An exposed aromatic ring surrounded by charged side chains poses a mixed problem for a binder. Covering nonpolar surface is generally favorable, but any charge or backbone group that loses its water along the way needs a new partner. The site considered here, on a PilZ domain-containing protein from Pseudovibrio, was of this kind: strands and loops carrying a phenylalanine and a tryptophan among arginines and acidic residues.

Target sequence: MSESDSATETSERRRVRRRRTLKEGRIVFASQSMVFDCVIRDLSDFGARLKMETTIDIPDEFTLYLVHLRQRVQTEVRWRTADTLGVEFVGEKETVSSLMKI

The starting binder was a nanobody (VHH) with this sequence: QWQLVESGGGLVQAGGSLRLSCTASGFTFSDYAFGWYRQTAGNEREWVAFISHRGRTRYADSVKGRFTISRDNAKNTVYLQMNSLKPEDTAVYYCATSDLFSPDPDRFLYYWGQGTPVTVSS

Here is the predicted structure of the unmutated complex.
């Protein structure tokens, strides 16, 4: 029996990498009083990997602005390193009519 | 290694119901979010529903109120209950997950199953 033929086709489907990006993100919390810039390194329908100078001041929940898409979404942090966050999208993406300039 | 297997598709009359299952293996199921997608011939896959690791759900506007995504962590299974089916729901349905919830930079971002076909007759 050749699971390899099935596995090869399944492996190609399993190896779907989301495009690595260098897109601008903005992390917003505390009733929009706190804003941090980040780089969106990976983006999917499930979440994102965000790069920044430091993760120390970033809470476990925040609104993420996907600046290039003019959208925002509620997020939860699933893991963090000194300069990187993995976040899960936990709300609906909302289109924003104007970019934040705070 | 990582496997997602969809089942439960078939032929159903408009207005009917179907329940799809997606059984996962090769990872710690309870740590992962899952989604259902669908695809018709000649088109890109369309997102349908999402369930977070904590059970929070999101739906595409076209299926809200008719479809329900759920999970059973004890059985490593995600479900899509599809009610009030319409001919436009005809598609191959795929489940998917993402390893964005691991800091390992060598992991893939998406894992997909092979799909289960659904046909809704008018």
């Amino acid at each position: 029996m050749s699971e390899s033929d099935s596995a090869t086709e399944t492996s190609e489907r399993r190896r779907v990498r989301r495009r690595r990006t260098l897109k601008e993100g903005r992390i917003v919390f505390a009733s929009q009083s706190m804003v941090f810039d980040c780089v969106i390194r990976d983006l999917s329908d499930f979440g994102a990997r965000l790069k920044m100078e430091t993760t120390i001041d970033i809470p476990d929940e925040f609104t993420l602005y996907l600046v290039h898409l003019r959208q925002r979404v509620q997020t939860e942090v699933r893991w963090r390193t000194a300069d990187t966050l993995g976040v899960e999208f936990v709300g609906e993406k909302e289109t924003v009519s104007s970019l934040m300039k705070i | 290694q990582w496997q997602l297997v969809e089942s439960g598709g078939g032929l159903v009359q408009a207005g009917g119901s179907l329940r799809l299952s997606c059984t996962a293996s090769g990872f710690t199921f309870s740590d992962y979010a899952f989604g259902w997608y669908r695809q018709t011939a000649g088109n890109e896959r369309e997102w349908v529903a999402f369930i977070s690791h904590r059970g929070r759900t999101r739906y595409a506007d076209s299926v809200k109120g008719r479809f329900t995504i759920s999970r059973d962590n004890a059985k490593n299974t995600v479900y899509l209950q599809m009610n009030s089916l319409k001919p436009e729901d005809t598609a191959v349905y795929y489940c998917a997950t993402s390893d964005l919830f691991s800091p390992d930079p060598d992991r893939f971002l998406y894992y997909w199953g092979q799909g289960t076909p659904v046909t809704v007759s008018s």

Residues are numbered sequentially along each chain, not by an antibody scheme. All structures and binding outcomes below were computed by a predictive model, not measured.

At the outset, the binder's Phe50, Ser98 and Tyr110 gathered around target Phe46. In the CDR2 loop, His53 hydrogen-bonded to target Arg78 and Glu88, while in CDR3 the backbone of Leu100 bonded to target Trp79. Each variant was made from the best design so far, called the template, and compared with it. All mutations were in the binder.

Phe101Leu, in CDR3, left predicted binding essentially unchanged. The phenylalanine had rested against target Arg78 and Glu88, whereas the smaller leucine kept only Arg78. Its neighbor Leu100 took up contact with target Glu88, which may have offset the loss. An aromatic ring seemed dispensable here, but without a gain the starting design remained the template.

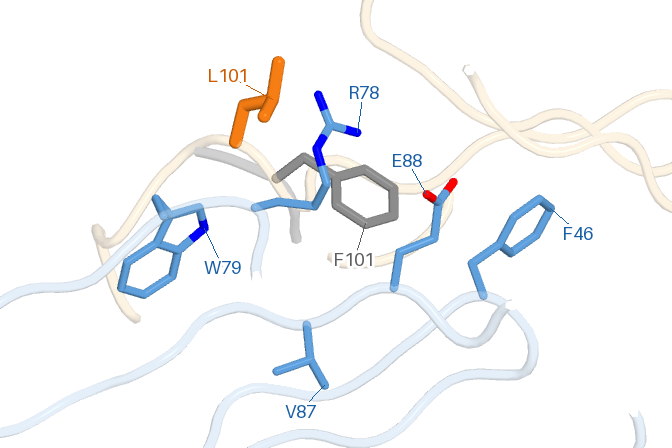
Phe101Leu near target Arg78, Trp79 and Glu88, with the old side chain in gray, the new one in orange and target residues in blue. Dashes in these pictures mark polar contacts in a single prediction; the text goes by what most predictions agree on, which may be fewer bonds.

Combining Ala33Val in CDR1 with Phe101Arg, Ser102Tyr and Pro103Met in CDR3 was predicted to diminish binding sharply. The variant could not be placed reliably on the target, so its contacts were unknown. In the template, Phe101 lay against target Arg78 and Pro103 against target Trp79. Bringing one arginine next to another could have caused repulsion, but no single mutation could be blamed.

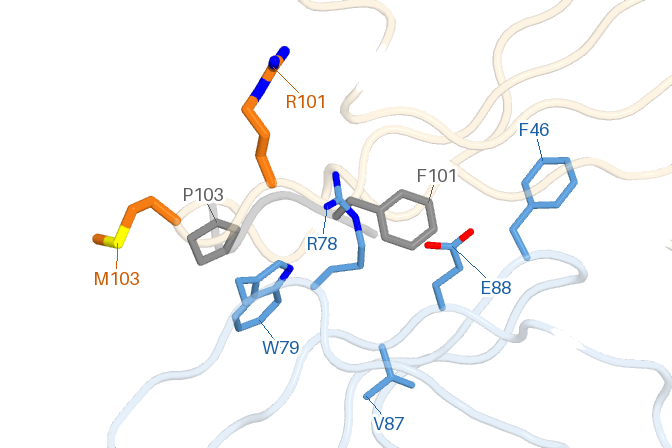
Pro103Met and Phe101Arg, shown with target Phe46, Arg78, Trp79 and Glu88.

A variant carrying Arg58Asn in CDR2 with Phe101Leu and Asp106Glu in CDR3 ranked level with the template and was not kept. Arg58 had hydrogen-bonded to the backbone of target Asp45 and touched target Gly91 and Glu92; the shorter asparagine reached only Glu92. Leu101 behaved as before, and position 106 made no lasting contact. The long arginine's hydrogen bond thus appeared expendable, at least in this combination.

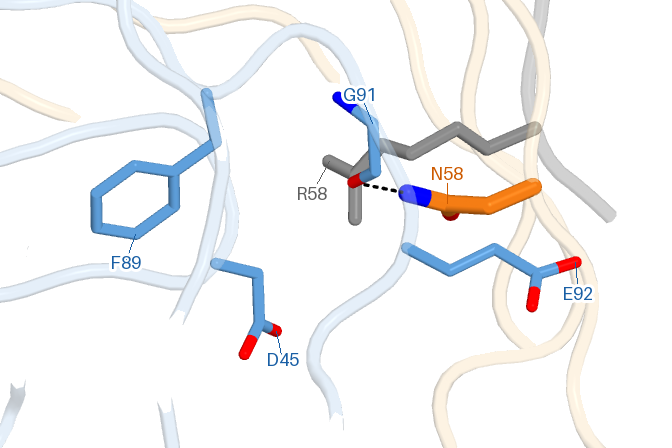
Arg58Asn beside target Asp45, Gly91 and Glu92.

With His53Gln in CDR2 and Ser98Phe, Phe108Tyr and Tyr110Trp in CDR3, the nanobody was predicted to bind much more weakly, and no dependable arrangement of the complex emerged. Every replaced residue had touched the target: His53 at Arg78 and Glu88, Ser98 at Phe46, Phe108 at Arg15, and Tyr110 from Ser44 to Phe46. Enlarging two side chains beside the same target ring may have crowded it, although removing the histidine could have mattered as much.

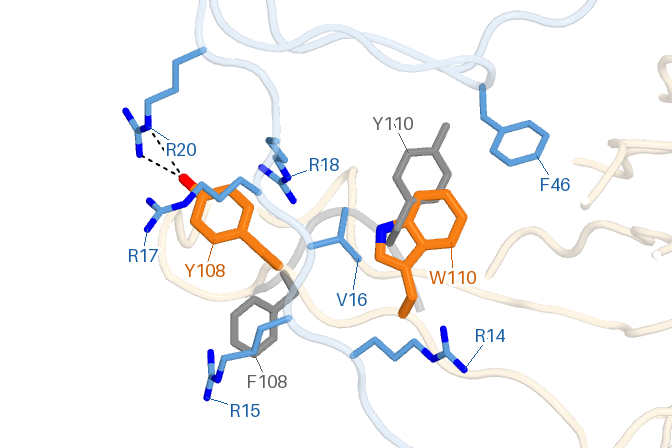
Tyr110Trp and Phe108Tyr, with target residues including Arg15, Arg18 and Phe46.

On its own, Asp106Glu made no appreciable difference to the ranking, and the template stood. Neither acid held a steady contact with the target, so lengthening this CDR3 side chain by one methylene presumably had little to act on. A new hydrogen bond from binder Tyr110 to target Asp45 brought no evident benefit.

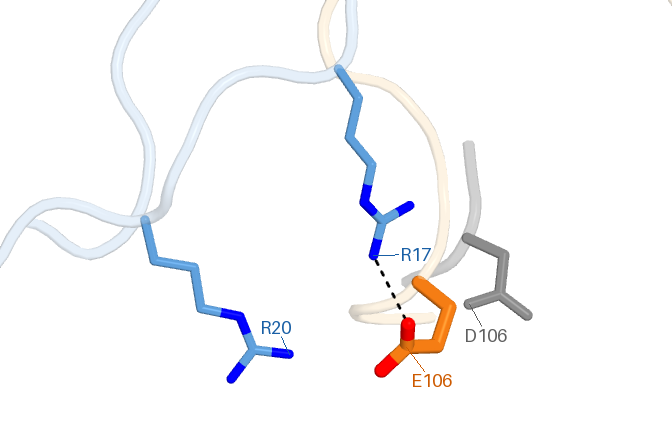
Asp106Glu, shown with target Arg17 and Arg20.

Ala33Pro, in CDR1, was predicted to boost binding. Alanine had only grazed target Phe46 and Glu88, while proline sat against both. Its compact ring probably filled a small gap, and because proline restricts backbone rotation, it may also have steadied the loop. Binder Arg58 lost its contact with target Gly91, but the variant became the template.

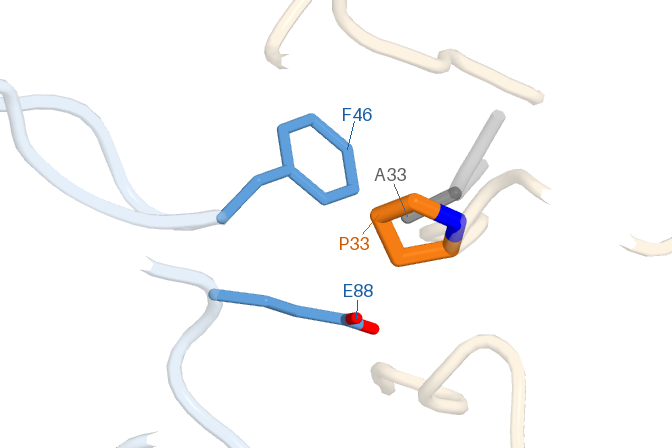
Ala33Pro next to target Phe46 and Glu88.

The CDR2 variant His53Lys ranked lower than this template. Histidine had both lain against and hydrogen-bonded to target Arg78 and Glu88; lysine retained only the backbone bond to Glu88. Binder Asp31 also lost its backbone bond to target Arg78, and binder Arg54 came close to that same positive charge. Lysine might look a natural partner for glutamate, but a flat ring able to donate and accept hydrogen bonds seemed better suited to an acid and a base side by side.

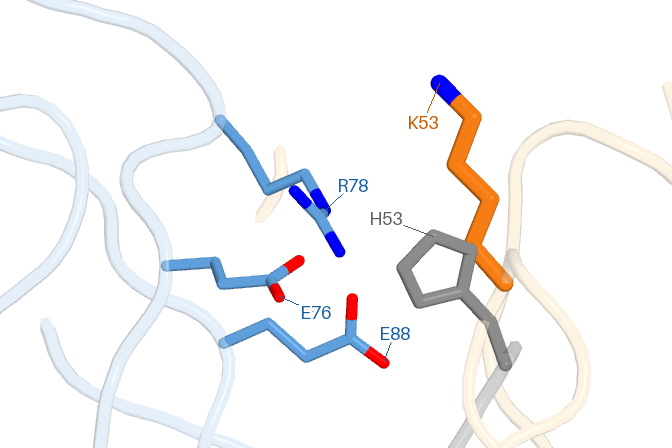
His53Lys among target Glu76, Arg78 and Glu88.

Arg107Pro, in CDR3, gave a nanobody predicted to bind more tightly. The arginine had found no stable partner, whereas proline leaned on target Arg49. Contacts also formed elsewhere, including binder Phe50 with target Asp45 and binder Phe101 with target Gly47. Removing a positive charge near an arginine-rich surface could have helped, as could stiffening the loop. Pro107 joined Pro33 in the template.

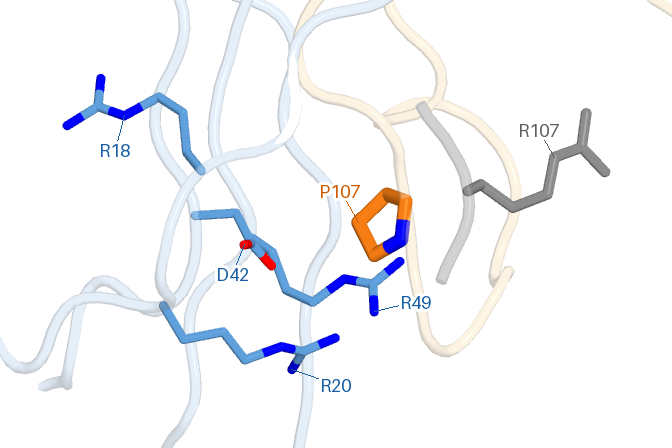
Arg107Pro with target Arg18, Arg20, Asp42 and Arg49.

Arg58Asn, together with the CDR3 mutations Ala96Ile, Leu100Gln and Phe101Arg, ranked far lower and yielded no trustworthy complex. In the template, Ala96 touched target Phe46, Leu100 covered target Asp42, Gly47 and Ala48, and Phe101 spanned a patch including target Phe46, Arg78 and Val87. Making two well-embedded hydrophobic residues polar was a plausible cause, but its effect could not be separated from the added bulk at position 96.

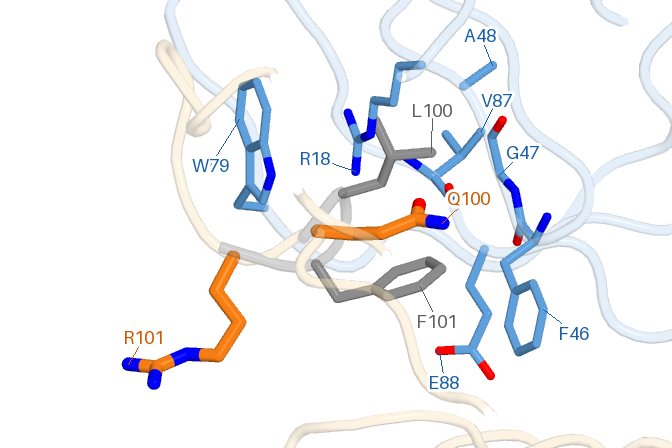
Leu100Gln and Phe101Arg near target Phe46, Gly47, Ala48, Trp79 and Val87.

The single mutation Ala96Phe, at the base of CDR3, was predicted to diminish binding greatly. Both side chains touched target Phe46, and the variant even gained a salt bridge from binder Arg56 to target Glu76, so the contacts did not explain the loss. One reasonable inference was that the space suited a methyl group and could take a ring only with strain.

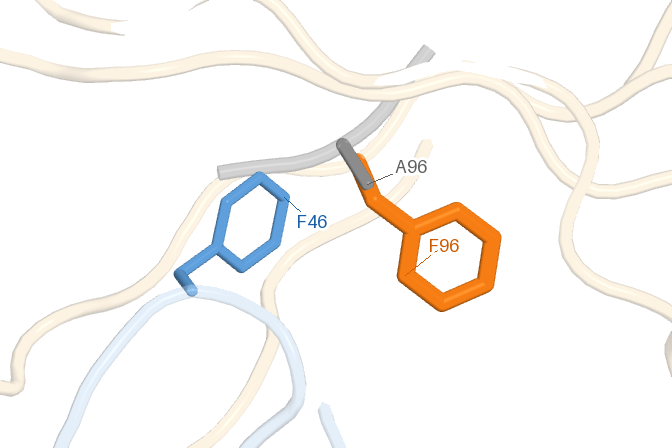
Ala96Phe beside target Phe46.

Pro33Val also ranked far below the template. Valine still met target Phe46 and Glu88, but binder His53 lost its backbone bond and close fit to target Glu88, and binder Phe101 left target Gly47. Since the two residues are similar in size, proline's advantage probably came from its particular shape or backbone restraint, which may have helped position the neighboring loops.

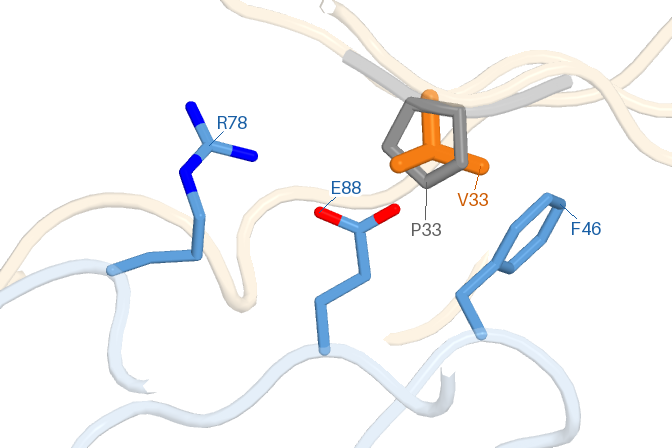
Pro33Val with target Phe46, Arg78 and Glu88.

With Ser98Asn in CDR3, the nanobody was predicted to bind more weakly. Asparagine touched target Phe46 as serine had, without gaining a hydrogen bond to the target. The surrounding contacts were redistributed: binder Pro107 and Phe108 reached target Asp42, while binder Ala96, Phe101 and Pro103 parted from target Phe46, Gly47 and Trp79, respectively. The larger polar group may have disturbed the loop without repaying the cost of shedding its water.

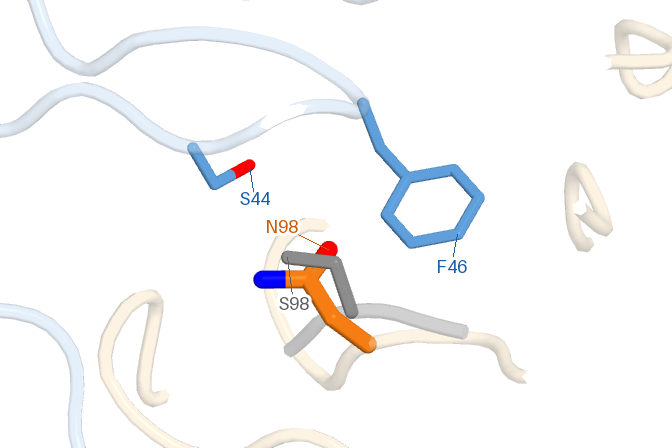
Ser98Asn near target Ser44 and Phe46.

Ser98Asn, Phe101Leu and Ser102Asp, all in CDR3, were together predicted to boost binding. Here Asn98 did hydrogen-bond to target Ser44, while Leu101 kept only target Arg78 from the phenylalanine's broad footprint. The backbone bond at position 102 moved from target Trp79 to target Arg49, which also gained a salt bridge with binder Asp99 and a bond to the backbone of binder Asp106.

The loop appeared to have reorganized around that arginine. It was tempting to credit Asp102, the only mutation not yet tried, but no variant isolated it. All three entered the template, including one that had been unfavorable alone.

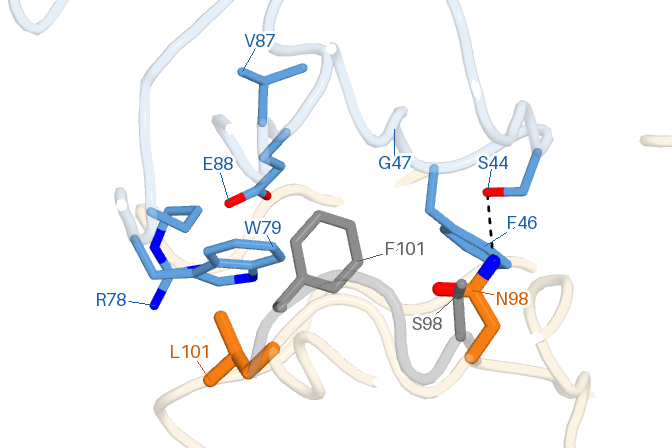
Phe101Leu and Ser98Asn with target Ser44, Phe46, Arg78 and Trp79.

The combination of Asp31Asn in CDR1, Arg58Asn in CDR2, and Asn98Val and Pro107Glu in CDR3 ranked higher again. Asn31 preserved the backbone bond to target Arg78. Asn58 stayed against target Glu92 but lacked the arginine's bond to the backbone of target Gly91. Val98 exchanged the hydrogen bond to target Ser44 for close contact with it, while remaining on target Phe46. Pro107 had by now been resting on target Arg18, and its replacement merely brushed target Asp42 and Arg49.

Elsewhere, the framework residue Tyr37 reached target Phe46, and the backbone bonds to target Arg49 from binder Asp104 and Asp106 gave way to bonds from Asp99 and Pro105. Better nonpolar cover for the target ring was one possible explanation, though the credit could not be divided. All four mutations were carried forward.

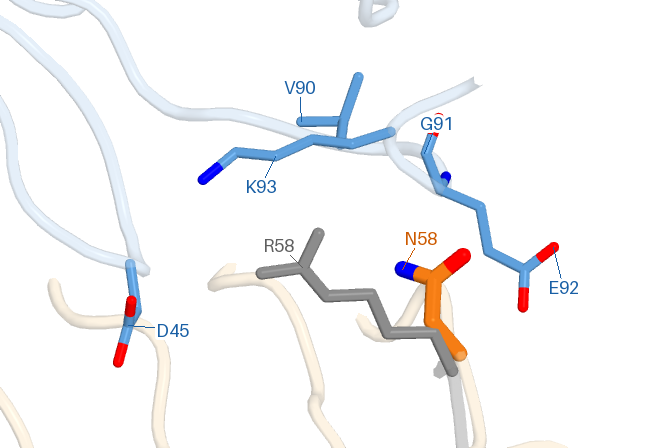
Arg58Asn alongside target Asp45, Val90, Gly91 and Glu92.

Gly35Thr in CDR1, Arg56Asp and Asn58Ser in CDR2, and Glu107His in CDR3 produced a variant predicted to bind far more weakly. The nanobody shifted on the target. Thr35 pressed on target Phe46, which glycine had scarcely reached; Asp56 and Ser58 kept the contacts with target Val90 and Glu92, respectively; and His107 had no steady partner. Binder Tyr37 lost target Phe46, and binder Val98 lost target Ser44. Crowding at the ring may have displaced the binder, and a new acid near the target's glutamates may have added repulsion.

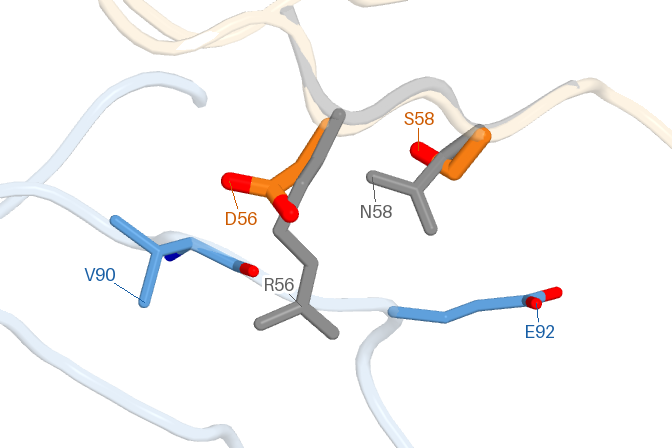
Asn58Ser and Arg56Asp near target Val90 and Glu92, with the old binder superimposed on the new pose.

Val98Ser, which restored the starting residue, ranked much lower. Serine kept contact with target Phe46 but not target Ser44, and the nanobody moved. Binder Tyr37 came off the target ring, and binder Asp99 lost both its salt bridge and its backbone bond to target Arg49. This single mutation showed that valine mattered in this template, probably because its branched, nonpolar side chain filled the space and held the adjacent aspartate in position.

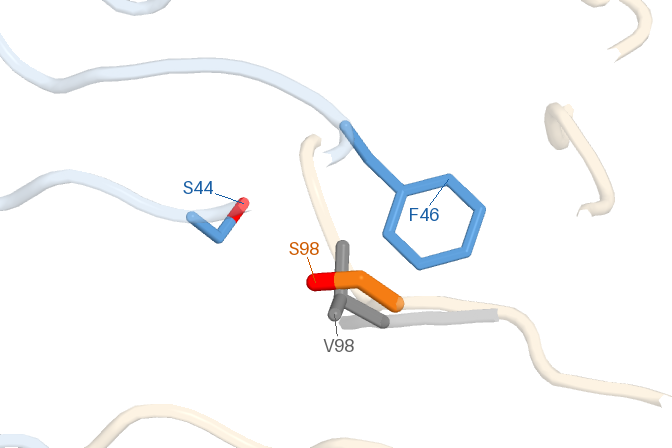
Val98Ser beside target Ser44 and Phe46, with the old binder overlaid on the new pose.

Ala96Trp was predicted to diminish binding severely. Alanine had sat at the very edge of contact with target Phe46, and with tryptophan the model could not settle on a binding position. Taken with Ala96Phe, this suggested that a light contact need not mean there is room for a large side chain.

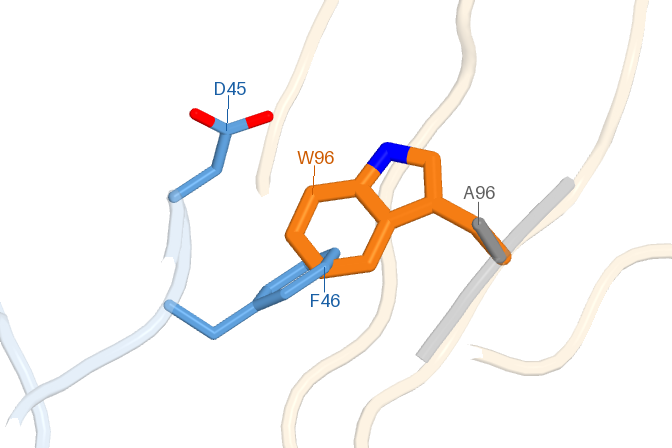
Ala96Trp near target Asp45 and Phe46, with the variant superimposed on the template's pose.

A variant with Pro33Tyr in CDR1 and Leu100Lys, Pro105Ala and Phe108Arg in CDR3 ranked far lower, and its placement was too uncertain to interpret. In the template, Pro33 fitted against target Phe46 and Glu88, Leu100 against target Gly47 and Glu88, and Phe108 along the target strands around Asp42 and Arg49. The backbone of Pro105 bonded to that arginine. Burying two positive charges could have been costly, as could losing the proline at position 33.

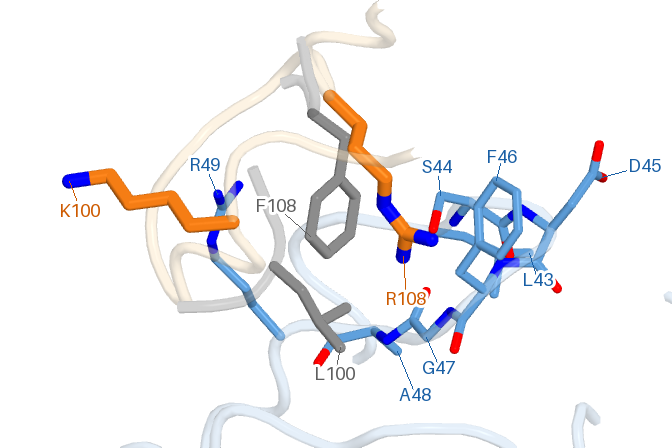
Phe108Arg and Leu100Lys along target Leu43 to Arg49, with the variant placed in the template's pose.

With Gly35Ile in CDR1, Arg54Ile and Tyr59Asn in CDR2, and Asp99Ile in CDR3, the nanobody was predicted to bind much more weakly and gave no reliable complex. The mutations removed the charges behind the salt bridges from Arg54 to target Glu76 and from Asp99 to target Arg49. They also added bulk where Gly35 had skimmed target Phe46, while Tyr59 had been only marginally in touch with target Glu92. Lost charge pairing or crowding could each have contributed.

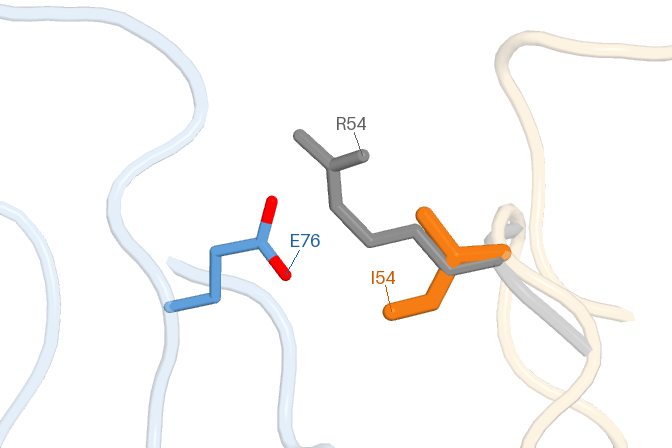
Arg54Ile near target Glu76, with the variant overlaid on the template's pose.

The best design overall was therefore the template that differed from the start by Asp31Asn, Ala33Pro, Arg58Asn, Ser98Val, Phe101Leu, Ser102Asp and Arg107Glu. It was predicted to bind far more tightly than the starting nanobody, and its interface was modelled with confidence.

Final sequence: QWQLVESGGGLVQAGGSLRLSCTASGFTFSNYPFGWYRQTAGNEREWVAFISHRGRTNYADSVKGRFTISRDNAKNTVYLQMNSLKPEDTAVYYCATVDLLDPDPDEFLYYWGQGTPVTVSS

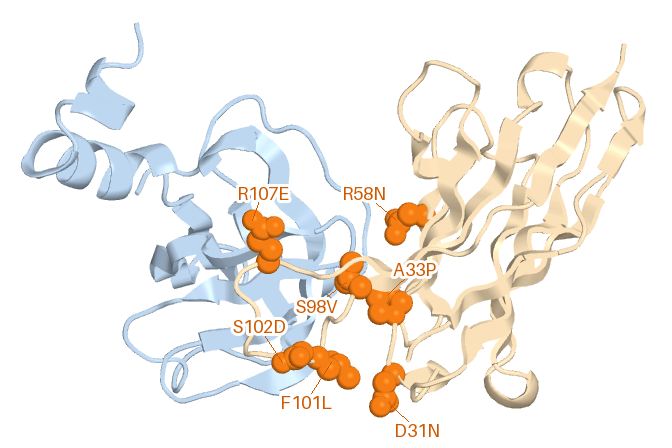
The whole final complex, with the target in pale blue, the binder in pale orange and the side chains that differ from the start as orange spheres.

The predictions favored a binder that enclosed target Phe46 closely without crowding it. Proline at 33 and valine at 98 were each supported by single mutations, and the binder's aromatic Tyr37, Phe50 and Tyr110 completed the enclosure. Position 96 did best as a small alanine, and glycine at 35 looked the safer choice, although it was changed only in combinations. The hydrophobic Leu100 and Phe108 covered the neighboring target strands, and leucine sufficed at 101.

Around this center, the predictions favored matched polar partners: binder His53 for target Arg78 and Glu88, and binder Asp99 with the CDR3 backbone for target Arg49. Salt bridges from binder Arg54 to target Glu76 and from binder Lys64 to target Glu92 were also present, though neither was tested alone. The clearest things to avoid were large aromatic residues at 96, valine in place of Pro33, serine in place of Val98 and lysine at 53. On the weaker evidence of combined mutations, the predictions also disfavored polar replacements for Leu100 and positive charges at 101 or 108.